How does a binder grip a patch where small alanines and threonines lie among long, charged side chains? The small residues offer little to hold, while the charged ones are content in water unless given a suitable partner. That is the problem posed by this site on a helix-turn-helix protein from Bacillota.

The target sequence: MDLGHNILRLRERKKMTQQALERAARVPQSSISRIEKGTLGNPGIETVKRIATALEVTVNDLLEDSSSGGPSPAT

The starting binder, a nanobody: DVQLVESGGGLVQPGGSLRLSCAASGDIGYIMRMGWYRQAPGKQRELVATINIYGYTEYADSVKGRFTISRDNAKNTVYLQMNSLRPEDTAVYYCNARVQPGPGRIEDYWGQGTLVTVSS

Predicted starting complex, target first:
């Protein structure tokens, strides 16, 4: 779930469509859509590396749990 | 480290063509993309074109249809074919490589620049 959220957030920050990301990463758009929705539960490490390259972020940025990146909420 | 060596700049008439080359050496296995930027006197450096390791290209609007970026993976070299050159293309052209040497780090390397002058 965090991977899909991070990809969606970073892709939208770059104003890229899923089709543009498909071309930039050589990852099928259907796979990108399923990863972003959380319906593809185990994309391979090569797929993650390709997406990180296309979004110009580190692999760690894609895999990072968003709750670990700042002050914890009271809940 | 990555070293970048540009070549191919020079003086050309309006409407002419030049091809720039940029050869990369060193720790080249970590390159995510390469590209060309340019800087005219008194102006900010601007993006011209990029190509990533999967062949995805982007161009500045001002050069679309006239410039083509390509890559020879065997030589770790990128090329900028510049056609229909205009005086406003006059600038120092810089090669750039964006790399990820470790899983949490992205770095940029730059060539020393090559001058392109478009004048009659």
């Amino acid at each position: 779930m965090d991977l899909g959220h991070n990809i969606l957030r970073l892709r939208e920050r770059k104003k890229m469509t899923q089709q543009a990301l498909e071309r930039a990463a050589r990852v099928p758009q259907s796979s990108i859509s399923r990863i972003e929705k959380g319906t593809l539960g185990n994309p391979g490490i090569e797929t993650v590396k390709r997406i990180a390259t296309a979004l110009e972020v580190t692999v760690n940025d894609l895999l990072e749990d968003s709750s670990s990146g700042g002050p914890s909420p009271a809940t | 480290d990555v070293q970048l060596v540009e070549s191919g700049g020079g003086l050309v008439q309006p409407g002419g063509s030049l091809r720039l080359s940029c050869a990369a050496s060193g720790d080249i296995g970590y390159i995510m993309r390469m590209g060309w930027y340019r800087q005219a006197p008194g102006k900010q450096r601007e993006l011209v074109a990029t190509i990533n390791i999967y062949g995805y290209t982007e161009y500045a609007d001002s050069v679309k249809g006239r410039f083509t970026i390509s890559r020879d993976n065997a030589k770790n070299t990128v090329y900028l074919q510049m056609n229909s050159l205009r005086p406003e293309d006059t600038a120092v052209y810089y090669c750039n490589a964006r790399v990820q040497p470790g899983p949490g780090r992205i770095e940029d390397y730059w060539g020393q620049g090559t001058l392109v002058t478009v004048s009659s």

Numbering is sequential along each chain rather than following an antibody scheme, and CDR1, CDR2 and CDR3 are the nanobody's binding loops. Every structure and outcome here is a computer prediction, with no binding measured. Each mutant is made from the best design so far and compared with it.

What happens with Y54H, in the binder's CDR2?

Result: The mutant ranks lower. Y54 lies against the target's A25, R26, R50 and T53, with a backbone hydrogen bond to R26. Histidine keeps that bond and the A25 and R26 contacts and picks up A24, but loses R50 and T53. Binder Y56 also gains target M16. The smaller, more polar ring probably cannot span both sides of the site, so tyrosine stays.

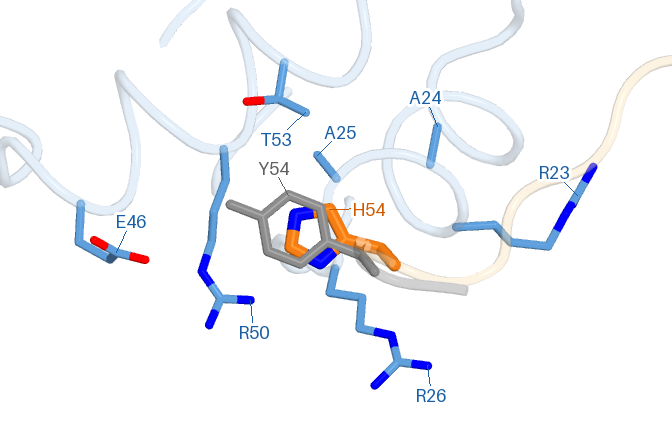
Y54H near target A24, A25, R26, R50 and T53, with the old side chain gray, the new one orange and target residues blue. Here and below, any dashes link polar atoms that lie close in one sampled model; only those that persist from model to model count as bonds in the text.

How does Y56N, further along CDR2, fare?

Result: Predicted binding is weaker. The binder's Y56 rests on the target's helical R23 and A24, where a flat ring can cover an alanine methyl and an arginine's carbon stem. Short, polar asparagine plausibly covers less, though the mutant's placement is too uncertain to show this.

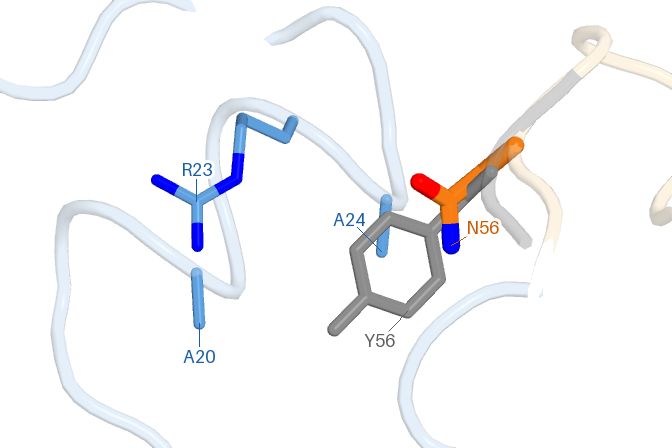
Y56N beside target A20, R23 and A24.

What about G55W and Y56I in CDR2, with Q100H and P103E in CDR3?

Result: This mutant ranks far lower. Beforehand, binder G55 grazes target R26 and Y56 covers R23 and A24. Binder Q100 touches target T58 and hydrogen-bonds to the V59 backbone, while P103 bonds through its backbone to T58 and N60. No dependable arrangement emerges afterwards, and the loss cannot be assigned to one edit.

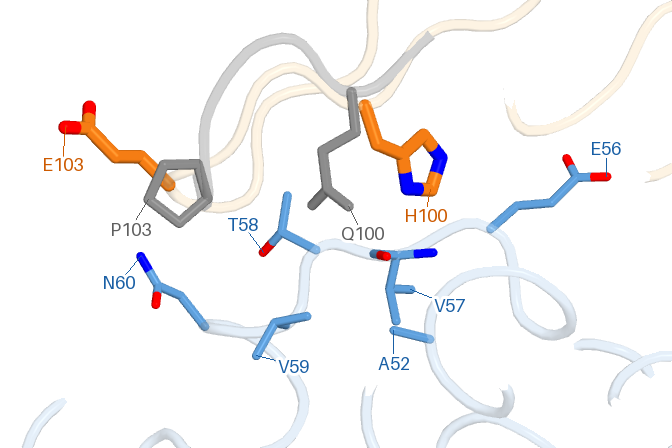
Q100H and P103E, laid onto the earlier design's pose, near target T58, V59 and N60.

Where do M32W in CDR1, Y54F, G55R and P103K leave the binder?

Result: It is predicted to bind much more weakly. Binder M32 nestles against target T53 and E56, where rigid tryptophan may be too bulky. G55R also puts a positive charge near target R26. Both are only suspects, since the mutant has no reliable placement and positions 54 and 103 change too.

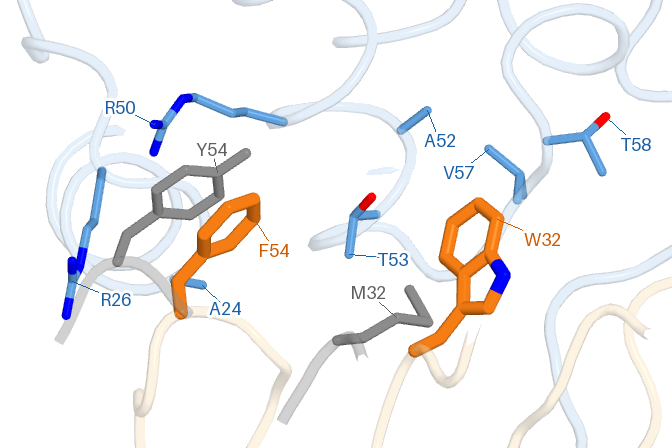
Y54F and M32W near target R26, R50, T53 and V57.

How do the conservative edits M32L and I106V play out?

Result: The pair ranks lower. Binder M32 meets target T53 and E56, and I106, in CDR3, meets the loop residues V57 and T58. Leucine branches where methionine is slender, and valine is a carbon smaller than isoleucine. Shape may therefore matter as well as greasiness, but the new contacts are unresolved and neither edit is tested alone.

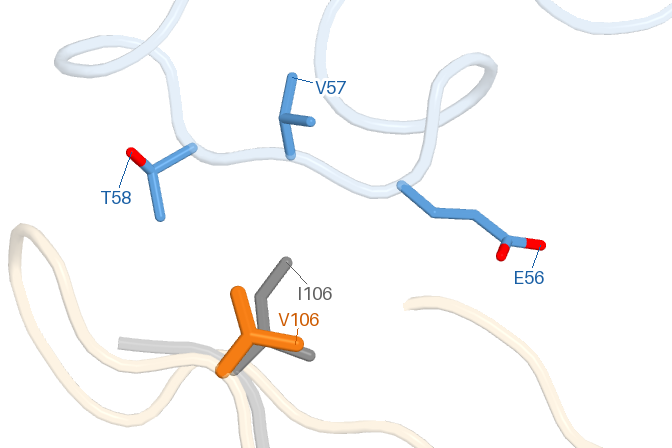
I106V beside target E56, V57 and T58.

What follows from combining M32W, Y54A, Q100H and I106L?

Result: Predicted binding drops sharply. Alanine removes the ring that reaches from target A25 to T53, while the other edits alter side chains facing T53, E56, V57 and T58. The mutant cannot be placed with confidence, and the ring's loss is just one possible cause.

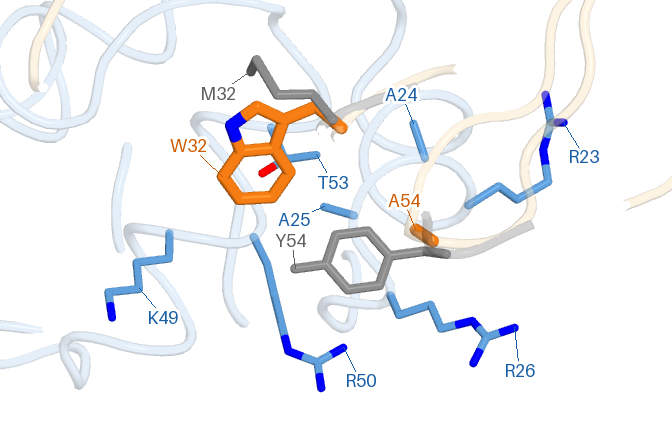
Y54A and M32W, laid onto the earlier design's pose, near target A25, R26, R50 and T53.

What is the effect of Y54R together with R105G in CDR3?

Result: The ranking falls a long way. Binder R105 only brushes target T58, whereas Y54 sits against R26 and R50, which could repel another arginine. Glycine could also loosen CDR3. With no trustworthy structure, these explanations cannot be separated.

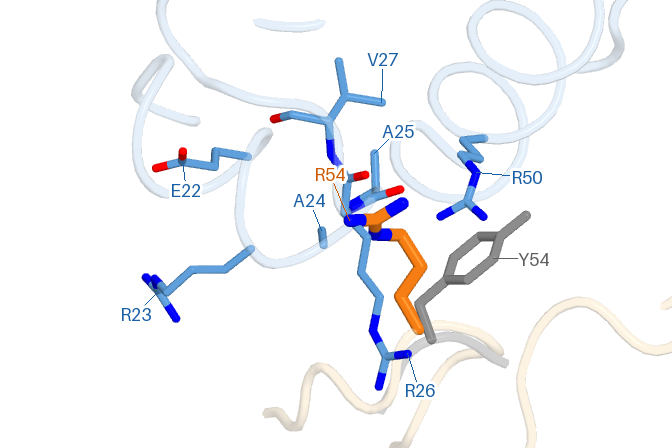
Y54R, laid onto the earlier design's pose, near target A25, R26 and R50.

How does Y56H compare with the best design so far?

Result: It ranks lower. Histidine still touches target A24 but loses tyrosine's contact with R23, and binder I53 slips away from target T53. Taken with Y56N, this suggests that the position benefits from a ring large enough to reach the arginine.

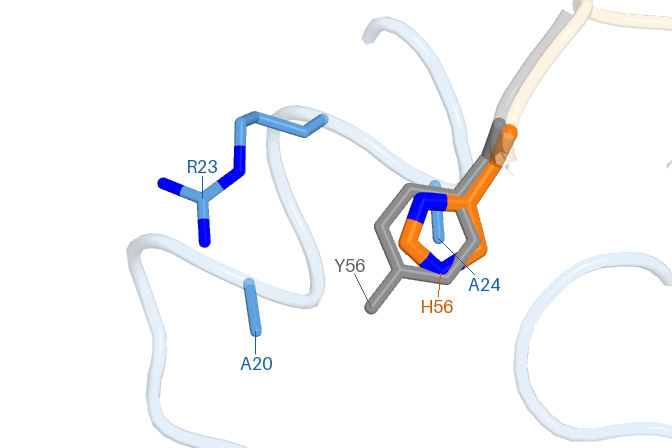
Y56H beside target A20, R23 and A24.

What do I53T, Y54R, P103R and R105K do together?

Result: Much weaker binding is predicted. Binder I53, which touches target T53, becomes smaller and more polar, and arginine again replaces the ring between target R26 and R50. The CDR3 edits alter residues near target T58 and N60. Charge repulsion is a reasonable guess, but no clear binding geometry supports it.

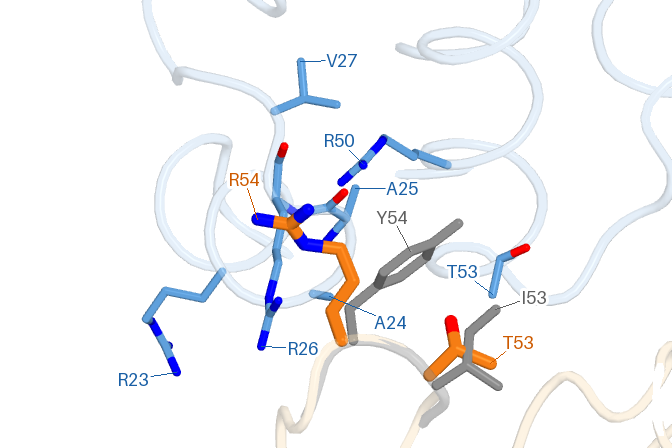
Y54R and I53T, laid onto the earlier design's pose, near target R26, R50 and T53.

What comes of E58N in CDR2 paired with P103L?

Result: The mutant ranks higher, and both edits are carried forward. Binder position 58 has no lasting contact with the target before or after. At 103, leucine trades proline's backbone bond to target T58 for one to V59, keeps the bond to N60, and rests against V59. Unlike proline, leucine has a backbone NH to donate, which may help, though removing the charge at 58 could also contribute.

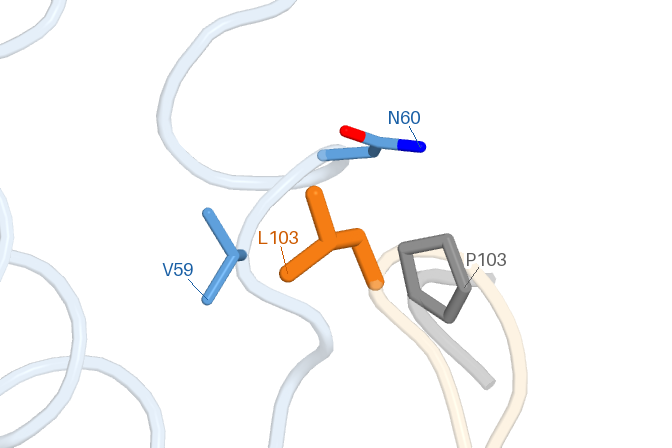
P103L beside target V59 and N60.

How does the binder respond to M32S, I53V, G104V and R105P?

Result: It ranks far lower. The first two edits shrink side chains that touch target T53, and M32 also meets E56. Binder G104 and R105 merely skim the target near T58, but valine and proline restrict the shapes a loop can take. Lost packing and a distorted CDR3 are both possible, as the new placement is unreliable.

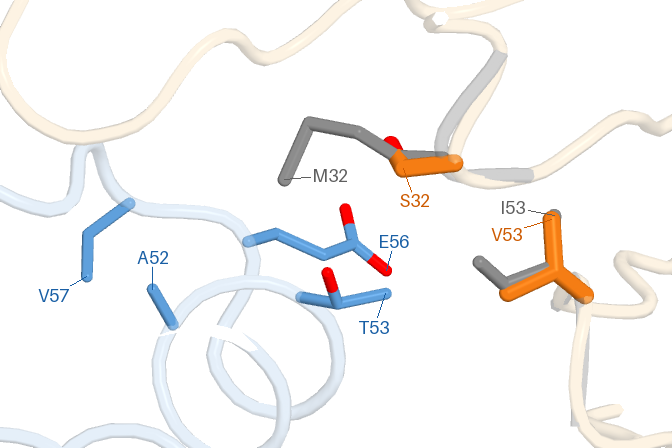
M32S and I53V, laid onto the earlier design's pose, near target T53 and E56.

What happens when M32Y, R33M, Y56S and L103A arrive together?

Result: Expected binding is far weaker. Binder R33 forms a salt bridge with target E56, which neutral methionine cannot make. Serine removes a ring that by now covers target M16, R23 and A24, alanine trims the side chain against V59, and tyrosine adds bulk near T53. The complex is left undefined, with no single culprit.

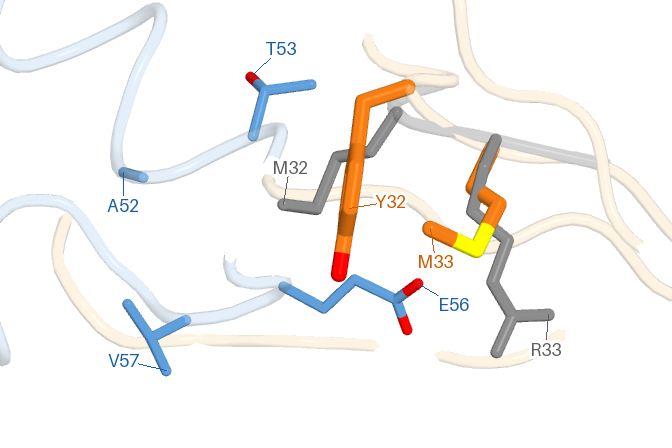
M32Y and R33M, laid onto the earlier design's pose, near target T53 and E56.

What does I106H do by itself?

Result: This mutant ranks lower. Isoleucine touches target V57 and T58, while histidine keeps only T58. Elsewhere, binder M32 loses its contact with target E56, R98 loses its salt bridge to E56, and Q100 loses its hydrogen bond to V59. The nonpolar side chain at 106 seems to help seat its neighbours against this target loop.

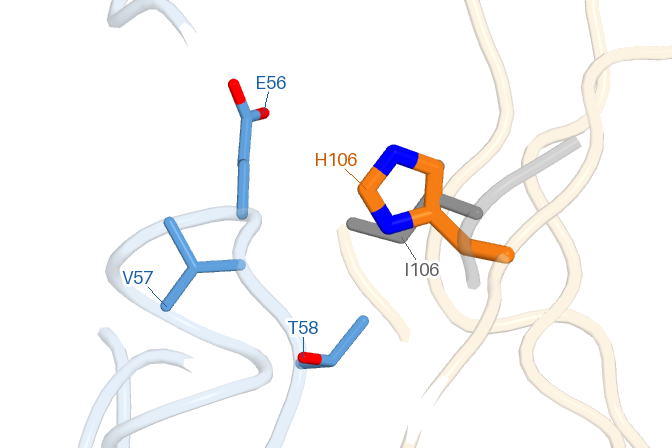
I106H beside target E56, V57 and T58.

How do I28D in CDR1, Y54F, Q100E and L103S fare as a set?

Result: Tighter binding is predicted, and all four edits are kept. Binder F54 retains tyrosine's contacts, suggesting that the hydroxyl is dispensable. E100 still touches target T58 and exchanges the V59 hydrogen bond for a salt bridge with K49. Binder Y30 now lies against target K49 and T53 and hydrogen-bonds to T53, while binder I53 loses that threonine. Position 28 makes no consistent contact either way, and S103 gives up leucine's hold on target V59 and N60. The new interactions around K49 plausibly outweigh the losses, but no edit can take the credit alone.

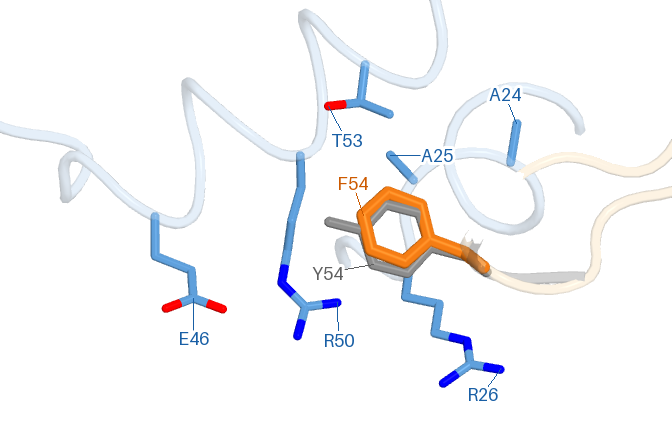
Y54F near target A25, R26, R50 and T53.

What is the outcome of N52W, in CDR2?

Result: The mutant ranks far lower. Binder N52 hydrogen-bonds to the backbone of target A24, a close approach suited to a small amide. Tryptophan probably breaks that bond and crowds the helix, although the prediction does not settle on a placement.

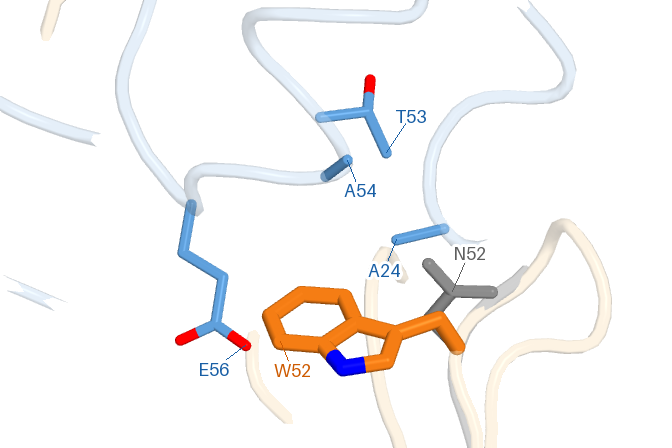
N52W, laid onto the earlier design's pose, near target A24, T53 and A54.

And what of P101N, in CDR3?

Result: It ranks higher and becomes the best design so far. Neither residue keeps in touch with the target, so contacts do not explain the gain. Removing proline's constraint might let the loop settle better beside binder E100.

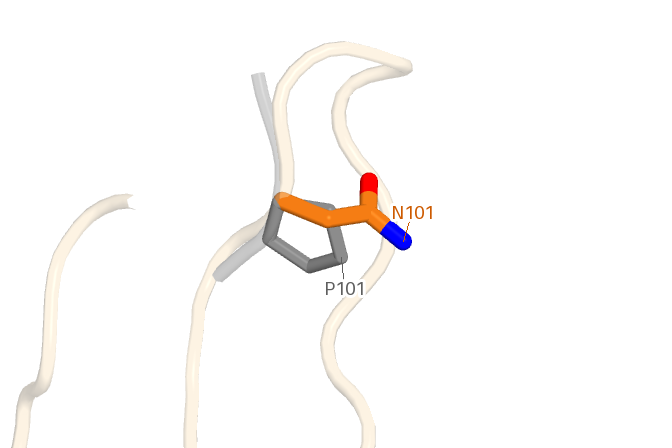
P101N, with no target residue close enough to be drawn.

Where does R33K, in CDR1, leave things?

Result: Predicted binding weakens greatly. Binder R33 both lies against target E56 and forms a salt bridge with it. Lysine keeps the charge but lacks arginine's reach and flat, multi-pronged hydrogen-bonding group. That geometry probably matters, though the mutant's own contacts cannot be read reliably.

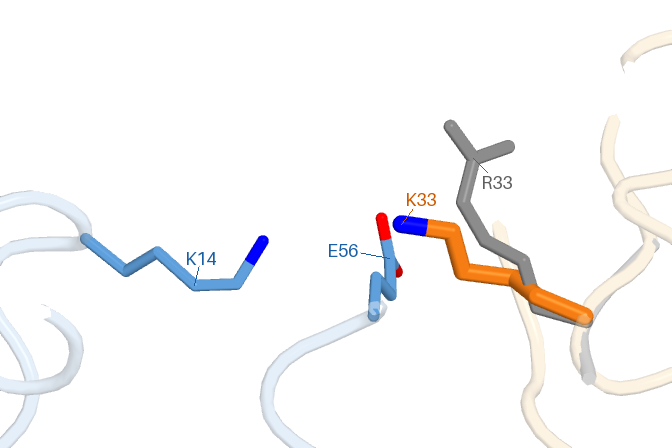
R33K, laid onto the earlier design's pose, near target K14 and E56.

The best design overall carries I28D, Y54F, E58N, Q100E, P101N and P103S, the last reached by way of leucine. It ranks far higher than the start, with moderate confidence in its predicted interface.

Its sequence: DVQLVESGGGLVQPGGSLRLSCAASGDDGYIMRMGWYRQAPGKQRELVATINIFGYTNYADSVKGRFTISRDNAKNTVYLQMNSLRPEDTAVYYCNARVENGSGRIEDYWGQGTLVTVSS

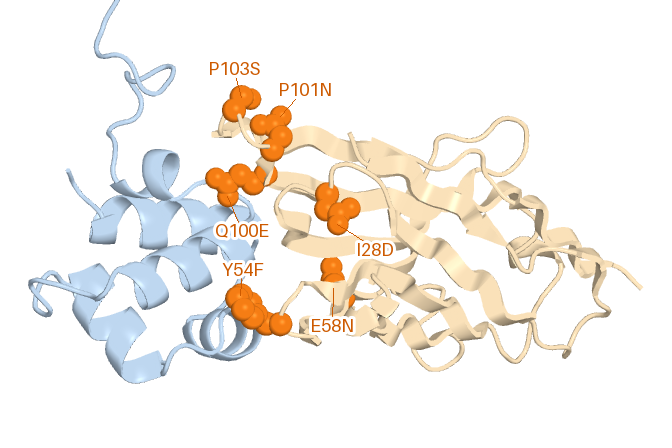
The whole final complex, with the target pale blue, the binder pale orange and side chains that differ from the start as orange spheres.

What, then, does this target want? Against its helices, the predictions favor large aromatic rings: phenylalanine or tyrosine at binder 54 to span target A25, R26, R50 and T53, and tyrosine at 56 to cover M16, R23 and A24. Binder N52 supplies a small amide for the target's A24 backbone, and Y30 adds a ring and a hydrogen bond at target T53.

Around the target's loop, they favor matched charges with nonpolar support. Binder R33 and R98 pair with target E56, and binder E100 pairs with target K49. Binder M32 fits against target T53 and E56, and I106 against V57 and T58. Position 101 does better as asparagine than as proline, and contact from 103 appears optional.

The predictions argue against histidine at binder 54, 56 or 106, asparagine at 56, tryptophan at 52, and even lysine at 33. Replacing M32 or putting arginine at 54 also looks risky, although that evidence comes only from mutants with several edits.